Designing a minibinder against a TonB C-terminal domain

We start with a 63-residue minibinder, built from β-strands, that lies against a TonB C-terminal domain-containing protein from Hyphomicrobiales. Every structure and binding outcome here comes from computer prediction, with nothing measured.

The target sequence: MKRFALFGAAALFFCASSHPGFAQEKSCRQNNPVNTLEAMWDALGRCWQAPVGSKGMEVTVRFSLKRDGSLYGKPQITWLKKDGSERERKDFVASVFGALETVLPIPFTESMGKAVAGRPLTIRFSSRDPNEKTL

The starting binder: DEFDAEEYGYSIESEYYAYADARRRRAVFRGRRRNGDYLELRIDASNGYLVFEDNRLYLYPED

The binder's fourth strand pairs, backbone to backbone, with the target's strand around Thr122 to Ser126. From it, binder Leu39, Leu41 and Ile43 reach toward a hydrophobic surface that includes target Leu37, Trp41, Leu121 and Ile123. Nearby, a binder loop hydrogen-bonds to target Arg119, and the sixth strand runs past target Leu37 and Ala115. All mutations are in the binder, and each mutant is built on and compared with the best so far, our working design.

1. We begin with R34Q/G36K, and the predicted effect is negative. Gln34 takes a positive charge away from the neighbourhood of target Arg46, but makes no steady contact. In the fourth strand, Gly36 grazed target Arg128 to Pro130, whereas Lys36 grazes Arg46 and Trp48, perhaps reintroducing repulsion. Binder Arg33 gains a salt bridge to target Asp42 but loses its hydrogen bond to Trp48. We keep the starting design.

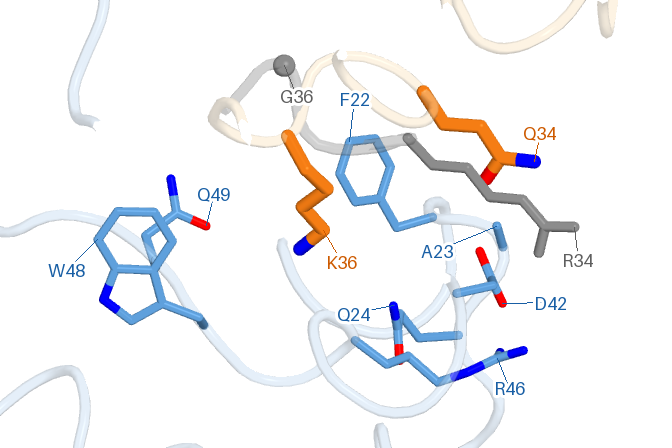
R34Q/G36K near target Arg46, Trp48 and Gln49, with old side chains gray, new ones orange and target residues blue. Only one of the repeated predictions is pictured each time, with dashes for its possible hydrogen bonds; only those that persist from model to model count as bonds in the text.

2. D44Y/L50V also has a negative predicted effect, and is dropped. At the end of the fourth strand, Tyr44 keeps the aspartate's backbone pairing with target Pro120. However, binder positions 44, 46 and 47 all lose their hydrogen bonds to target Arg119, so the bulky ring may disturb that loop. Val50, in the fifth strand, also gives up a faint contact with target Leu37.

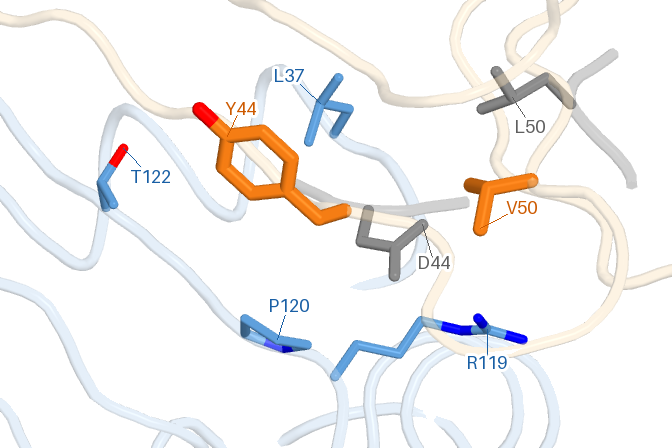
D44Y/L50V with target Leu37, Arg119 and Pro120.

3. For E13S/Y60R, the predicted effect is neutral. Loop position 13 has no steady contact with either side chain, and in the sixth strand Arg60 only skims target Ser111 and Ala115, as the tyrosine did. Both seem peripheral, and we keep neither mutation.

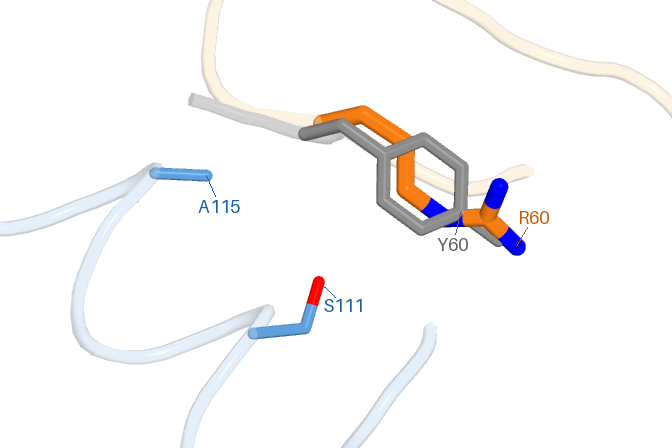
Y60R beside target Ser111 and Ala115.

4. With A5P/E13S, the prediction again hardly moves. Neither position engages the target before or after, and even a proline in the first strand appears tolerated here. The working design stands.

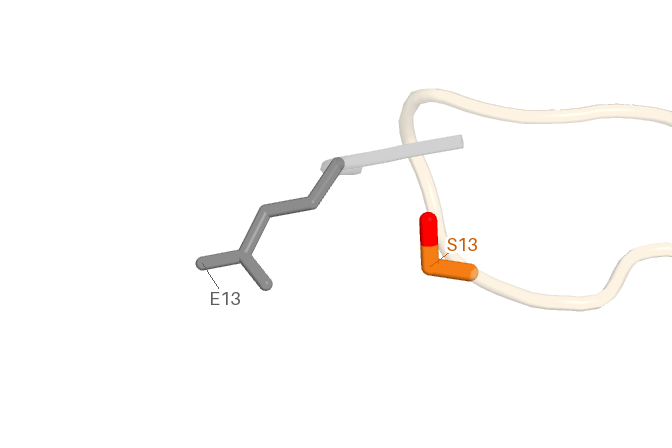
E13S, with the old binder laid onto the new pose and no target residue close enough to draw.

5. D4H/A45V has a positive predicted effect and becomes the working design. Position 4, in the first strand, stays clear of the target, and loop residue Val45 only brushes target Arg119, as alanine did. Elsewhere, binder Gly36 gains backbone pairing with target Arg128, and binder Asp37 bonds to the backbone of target Ala50. The benefit may be indirect, since the mutated residues' own contacts don't explain it.

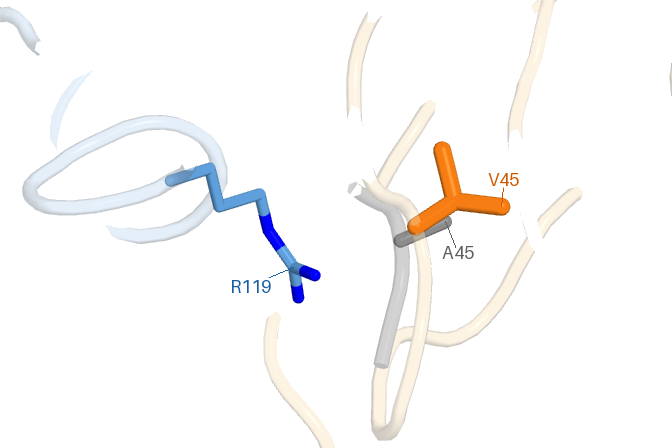
A45V next to target Arg119.

6. Next is A27D/R42F/L59P, whose predicted effect is strongly negative: no reliable complex emerges, so we discard it. Binder Ala27 lay at the edge of target Leu37, Arg42 paired with target Thr122, and Leu59 rested against target Leu37, Ala115 and Arg119. A charge beside that hydrophobic patch could be costly, as could a proline, which lacks a backbone NH, in the sixth strand. We cannot separate their effects.

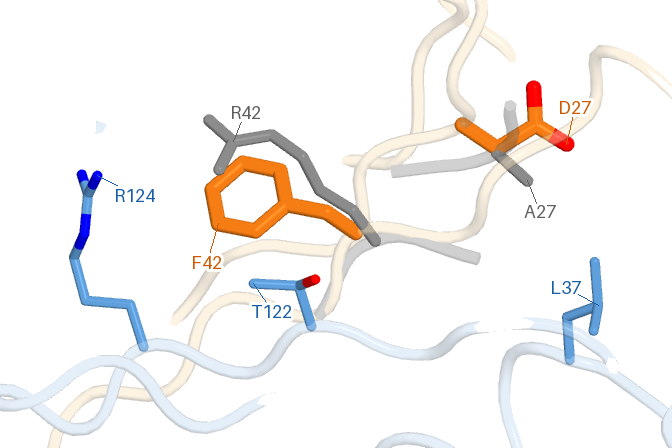
A27D and R42F with target Leu37, Thr122 and Arg124.

7. The predicted effect of F29L/R42T/G48A is positive, and we carry all three forward. In the third strand, Leu29 covers target Leu37, Glu38 and Trp41, just as phenylalanine did. Thr42 preserves the pairing with target Thr122, and loop position 48 still only grazes target Arg119. Threonine favors β-strands and removes a positive charge near the target's arginines, which may help, but the contacts single out no cause.

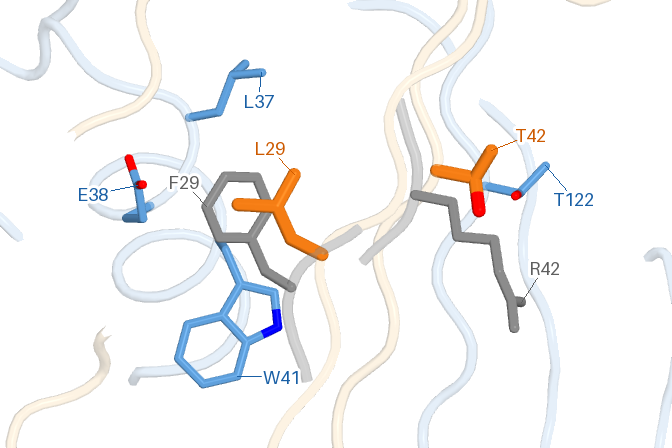
F29L and R42T against target Leu37, Glu38, Trp41 and Thr122.

8. R32A/P61A comes out neutral in the prediction and is not kept. Position 32, in the third strand, hardly reaches target Trp41 either way. Near the binder's tail, Ala61 keeps the proline's contact with target Lys114 but loses Ala115, apparently at little cost.

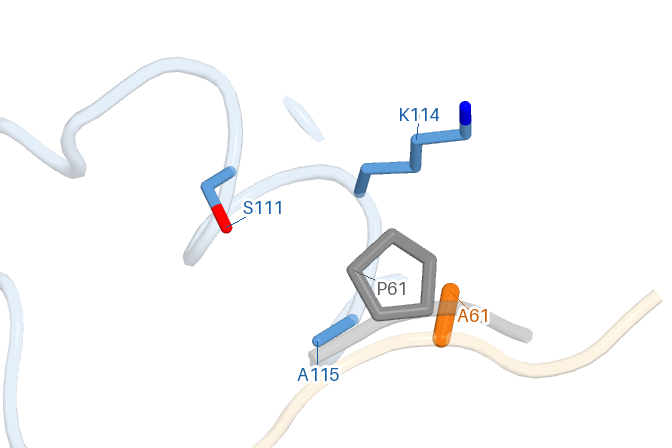
P61A beside target Lys114 and Ala115.

9. For Y16F/Y38H/L41Q, the predicted effect is sharply negative, leaving no dependable binding mode and nothing to keep. Phenylalanine lacks the hydroxyl with which binder Tyr16 probably hydrogen-bonded to target Glu38. Binder Tyr38 lay against target Ser126 and Arg128, while Leu41 sat among target Trp41, Leu44, Leu121 and Ile123. A polar glutamine in that greasy pocket is the likeliest culprit, though it is not tested alone.

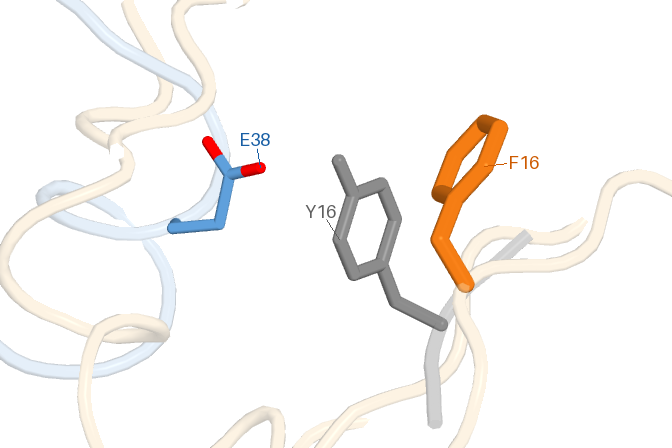
Y16F near target Glu38, with the mutant laid onto the earlier design's pose.

10. E40D/L41K/N47F likewise has a large negative predicted effect, with no trustworthy pose, and is set aside. Binder Glu40 formed a salt bridge with target Arg124, and the backbone of Asn47 bonded to target Arg119. Lysine at 41 would bury a charge in the pocket that leucine filled. Both mutants that make this position polar fare badly, which suggests it needs to stay hydrophobic.

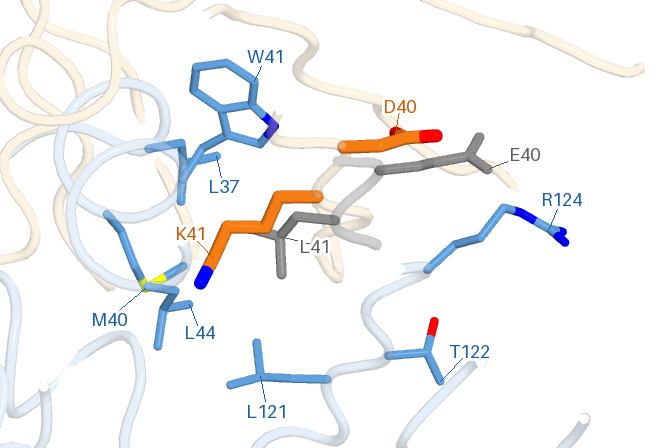
E40D and L41K near target Trp41, Leu44, Leu121 and Arg124, with the mutant laid onto the earlier design's pose.

11. With G31W/N35Y/S46Y, the predicted effect is heavily negative. In the third strand, Trp31 presses against target Trp41, which glycine scarcely reached. In the loops, Tyr35 remains marginal and Tyr46 keeps its backbone bond to target Arg119. But binder Leu41 loses target Leu44, Ile43 loses target Val116, and Asp44 loses its pairing with target Pro120. The added bulk may be prying the central strand away, and we leave these mutations behind.

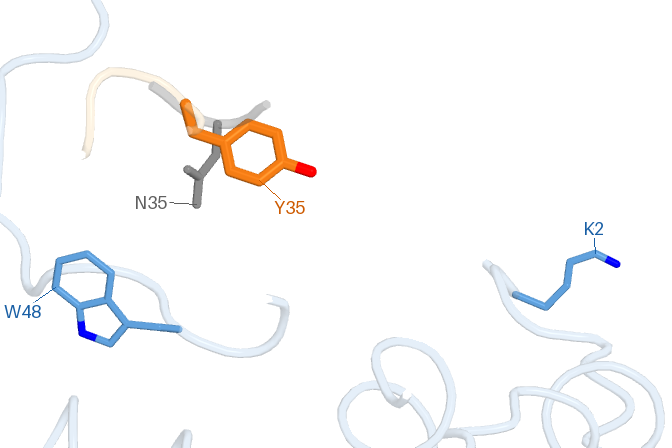
N35Y with target Lys2 and Trp48.

12. E40K/P61A gives a neutral predicted effect. Lys40 forfeits the salt bridge to target Arg124 but retains the backbone pairing, while Ala61 still meets target Lys114 and Ala115. Since even a charge reversal is tolerated, the backbone probably matters more than the side chain at 40. The working design is unchanged.

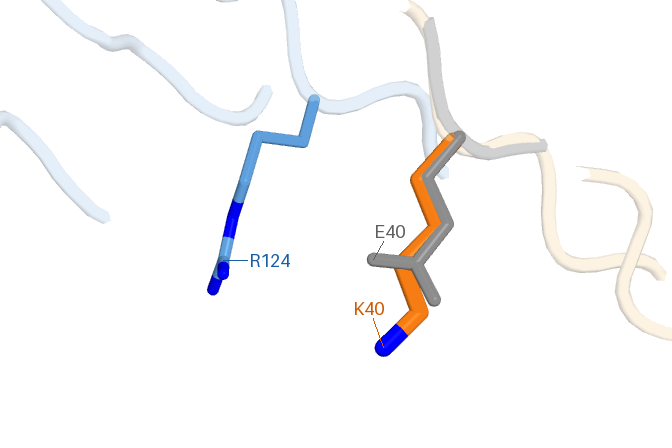
E40K beside target Arg124.

13. The predicted effect is also neutral for D37N/L39I/D44A, which we don't adopt. Asn37 stays against target Trp48 and bonds to its backbone instead of Arg128's. Ile39 keeps target Trp41 and Phe125, trading Ile123 for Gly45 and Trp48. Ala44 preserves the backbone bonds to target Arg119 and Pro120, so the aspartate itself seems dispensable.

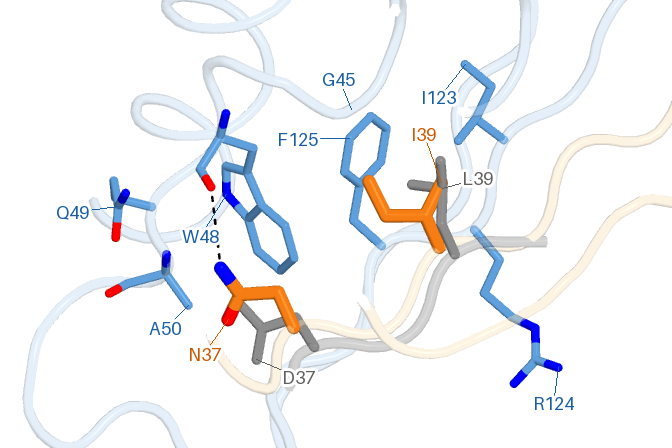
D37N and L39I among target Gly45, Trp48, Ile123 and Phe125.

14. L29F/L57F is neither positive nor negative in the prediction, although the pose shifts. Phe29 covers the same target residues as leucine and adds a backbone bond to target Trp41. In the sixth strand, Phe57 stays paired with target Leu37 and now leans on Glu38 too. Meanwhile, binder Leu39 loses its side-chain contact with target Trp41 and Ile123, perhaps offsetting those gains. We keep the leucines.

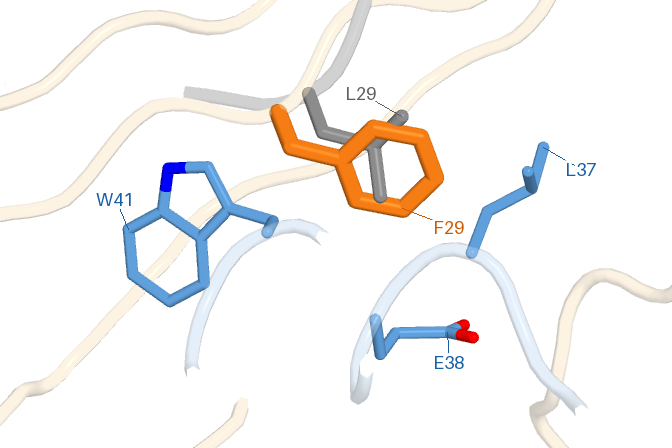
L29F against target Leu37, Glu38 and Trp41.

15. For Y38I/E40Y, we see no real change in predicted binding. Both positions maintain their backbone pairing, with target Ser126 and Arg124 respectively. Ile38 still touches target Arg128, and Tyr40 lies along Arg124 without a salt bridge. This face of the strand appears permissive, and the working design stays.

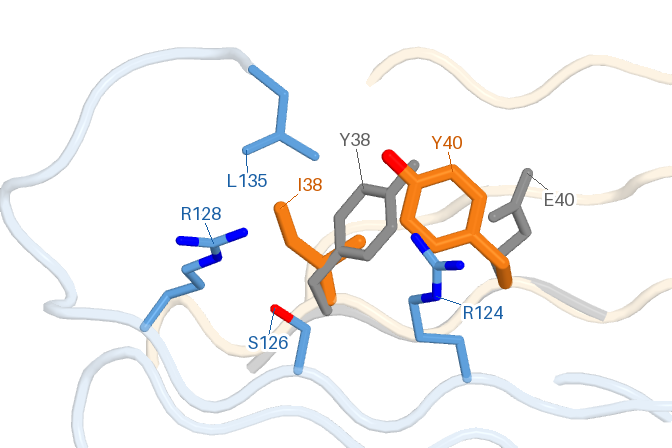
Y38I/E40Y with target Arg124, Ser126 and Arg128.

16. L39F/R56Q is predicted to be neutral and is not carried forward. Phe39 retains the leucine's contacts with target Trp41, Ile123 and Phe125 and adds Gly45, so this site seems to have room for a larger hydrophobic group. In the sixth strand, Gln56 rests on target Thr36 as arginine did.

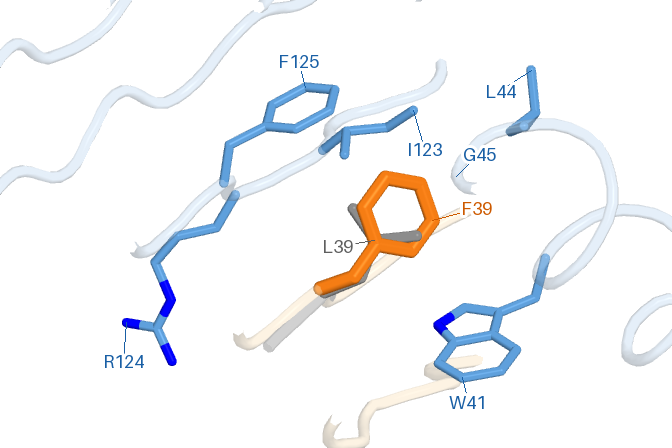
L39F among target Trp41, Gly45, Ile123 and Phe125.

17. For S11I/I12E, the predicted effect is positive, giving us a new working design. Neither original residue had a steady contact. Now Ile11, in the first strand, lies against target Glu38, Ala39, Trp41 and Asp42. From the adjoining loop, Glu12 touches target Asp42 and forms a salt bridge with Arg46. Nonpolar cover and a complementary charge plausibly extend the interface along this helix, though we can't divide the credit.

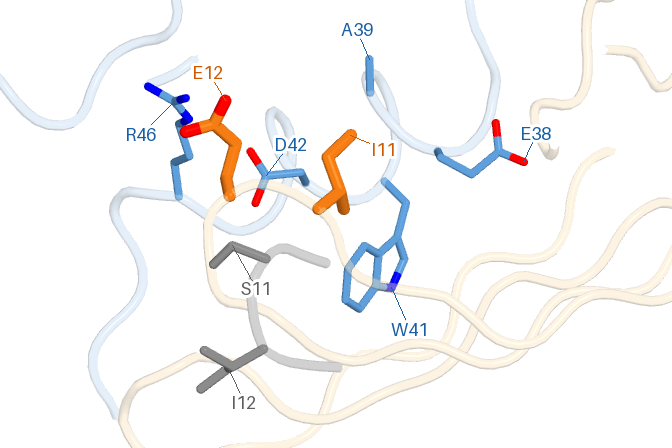
S11I/I12E by target Glu38, Trp41, Asp42 and Arg46, with the old binder laid onto the new pose.

18. R56Q/P61H has a neutral predicted effect. Gln56 keeps the arginine's contact with target Thr36 but loses Glu38, and His61 meets target Lys114 and Ala115 as proline did. These edge positions again look forgiving, and we keep the working design.

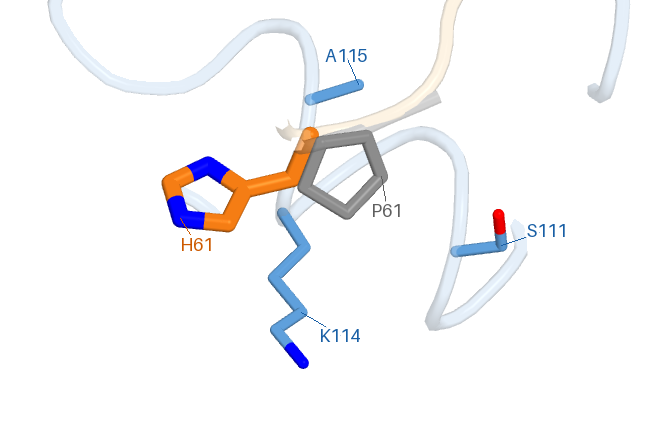
P61H beside target Lys114 and Ala115.

The best design overall is therefore mutant 17, carrying D4H/S11I/I12E/F29L/R42T/A45V/G48A. Its predicted binding is far better than that of the start, and its interface is modelled with confidence.

The final sequence: DEFHAEEYGYIEESEYYAYADARRRRAVLRGRRRNGDYLELTIDVSNAYLVFEDNRLYLYPED

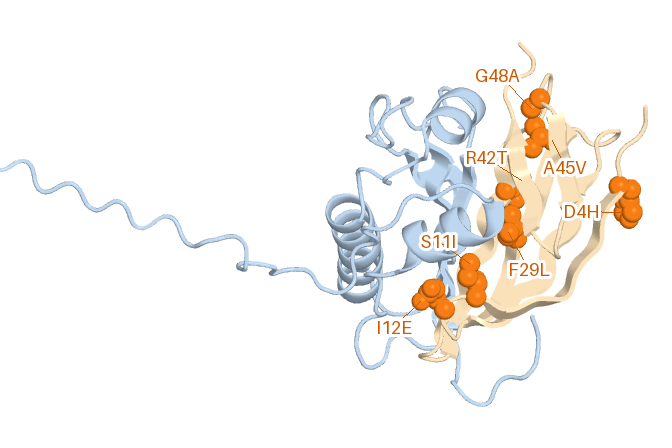
The final complex, with the target pale blue, the binder pale orange and side chains that differ from the start as orange spheres.

So what does this target want? The predictions favor a binder strand that pairs with the target from Pro120 to Ser126 and turns hydrophobic side chains toward Leu37, Trp41, Leu121 and Ile123. That means leucine at binder position 41, isoleucine at 43, and leucine, isoleucine or phenylalanine at 39, supported by nonpolar residues at 29, 57 and 59. Positions 38 and 40 seem to serve mainly through their backbones and accept varied side chains, as do the peripheral 56 and 61.

The predictions also favor keeping the backbone bonds from binder positions 44, 46 and 47 to target Arg119, and reaching the target's helix with isoleucine at 11 and glutamate at 12. What to avoid is less certain, because mutations arrive in groups. The leading suspects are a polar or charged residue at 41, aspartate at 27, proline at 59, lysine at 36, and bulky aromatics at 31, 44 or 46.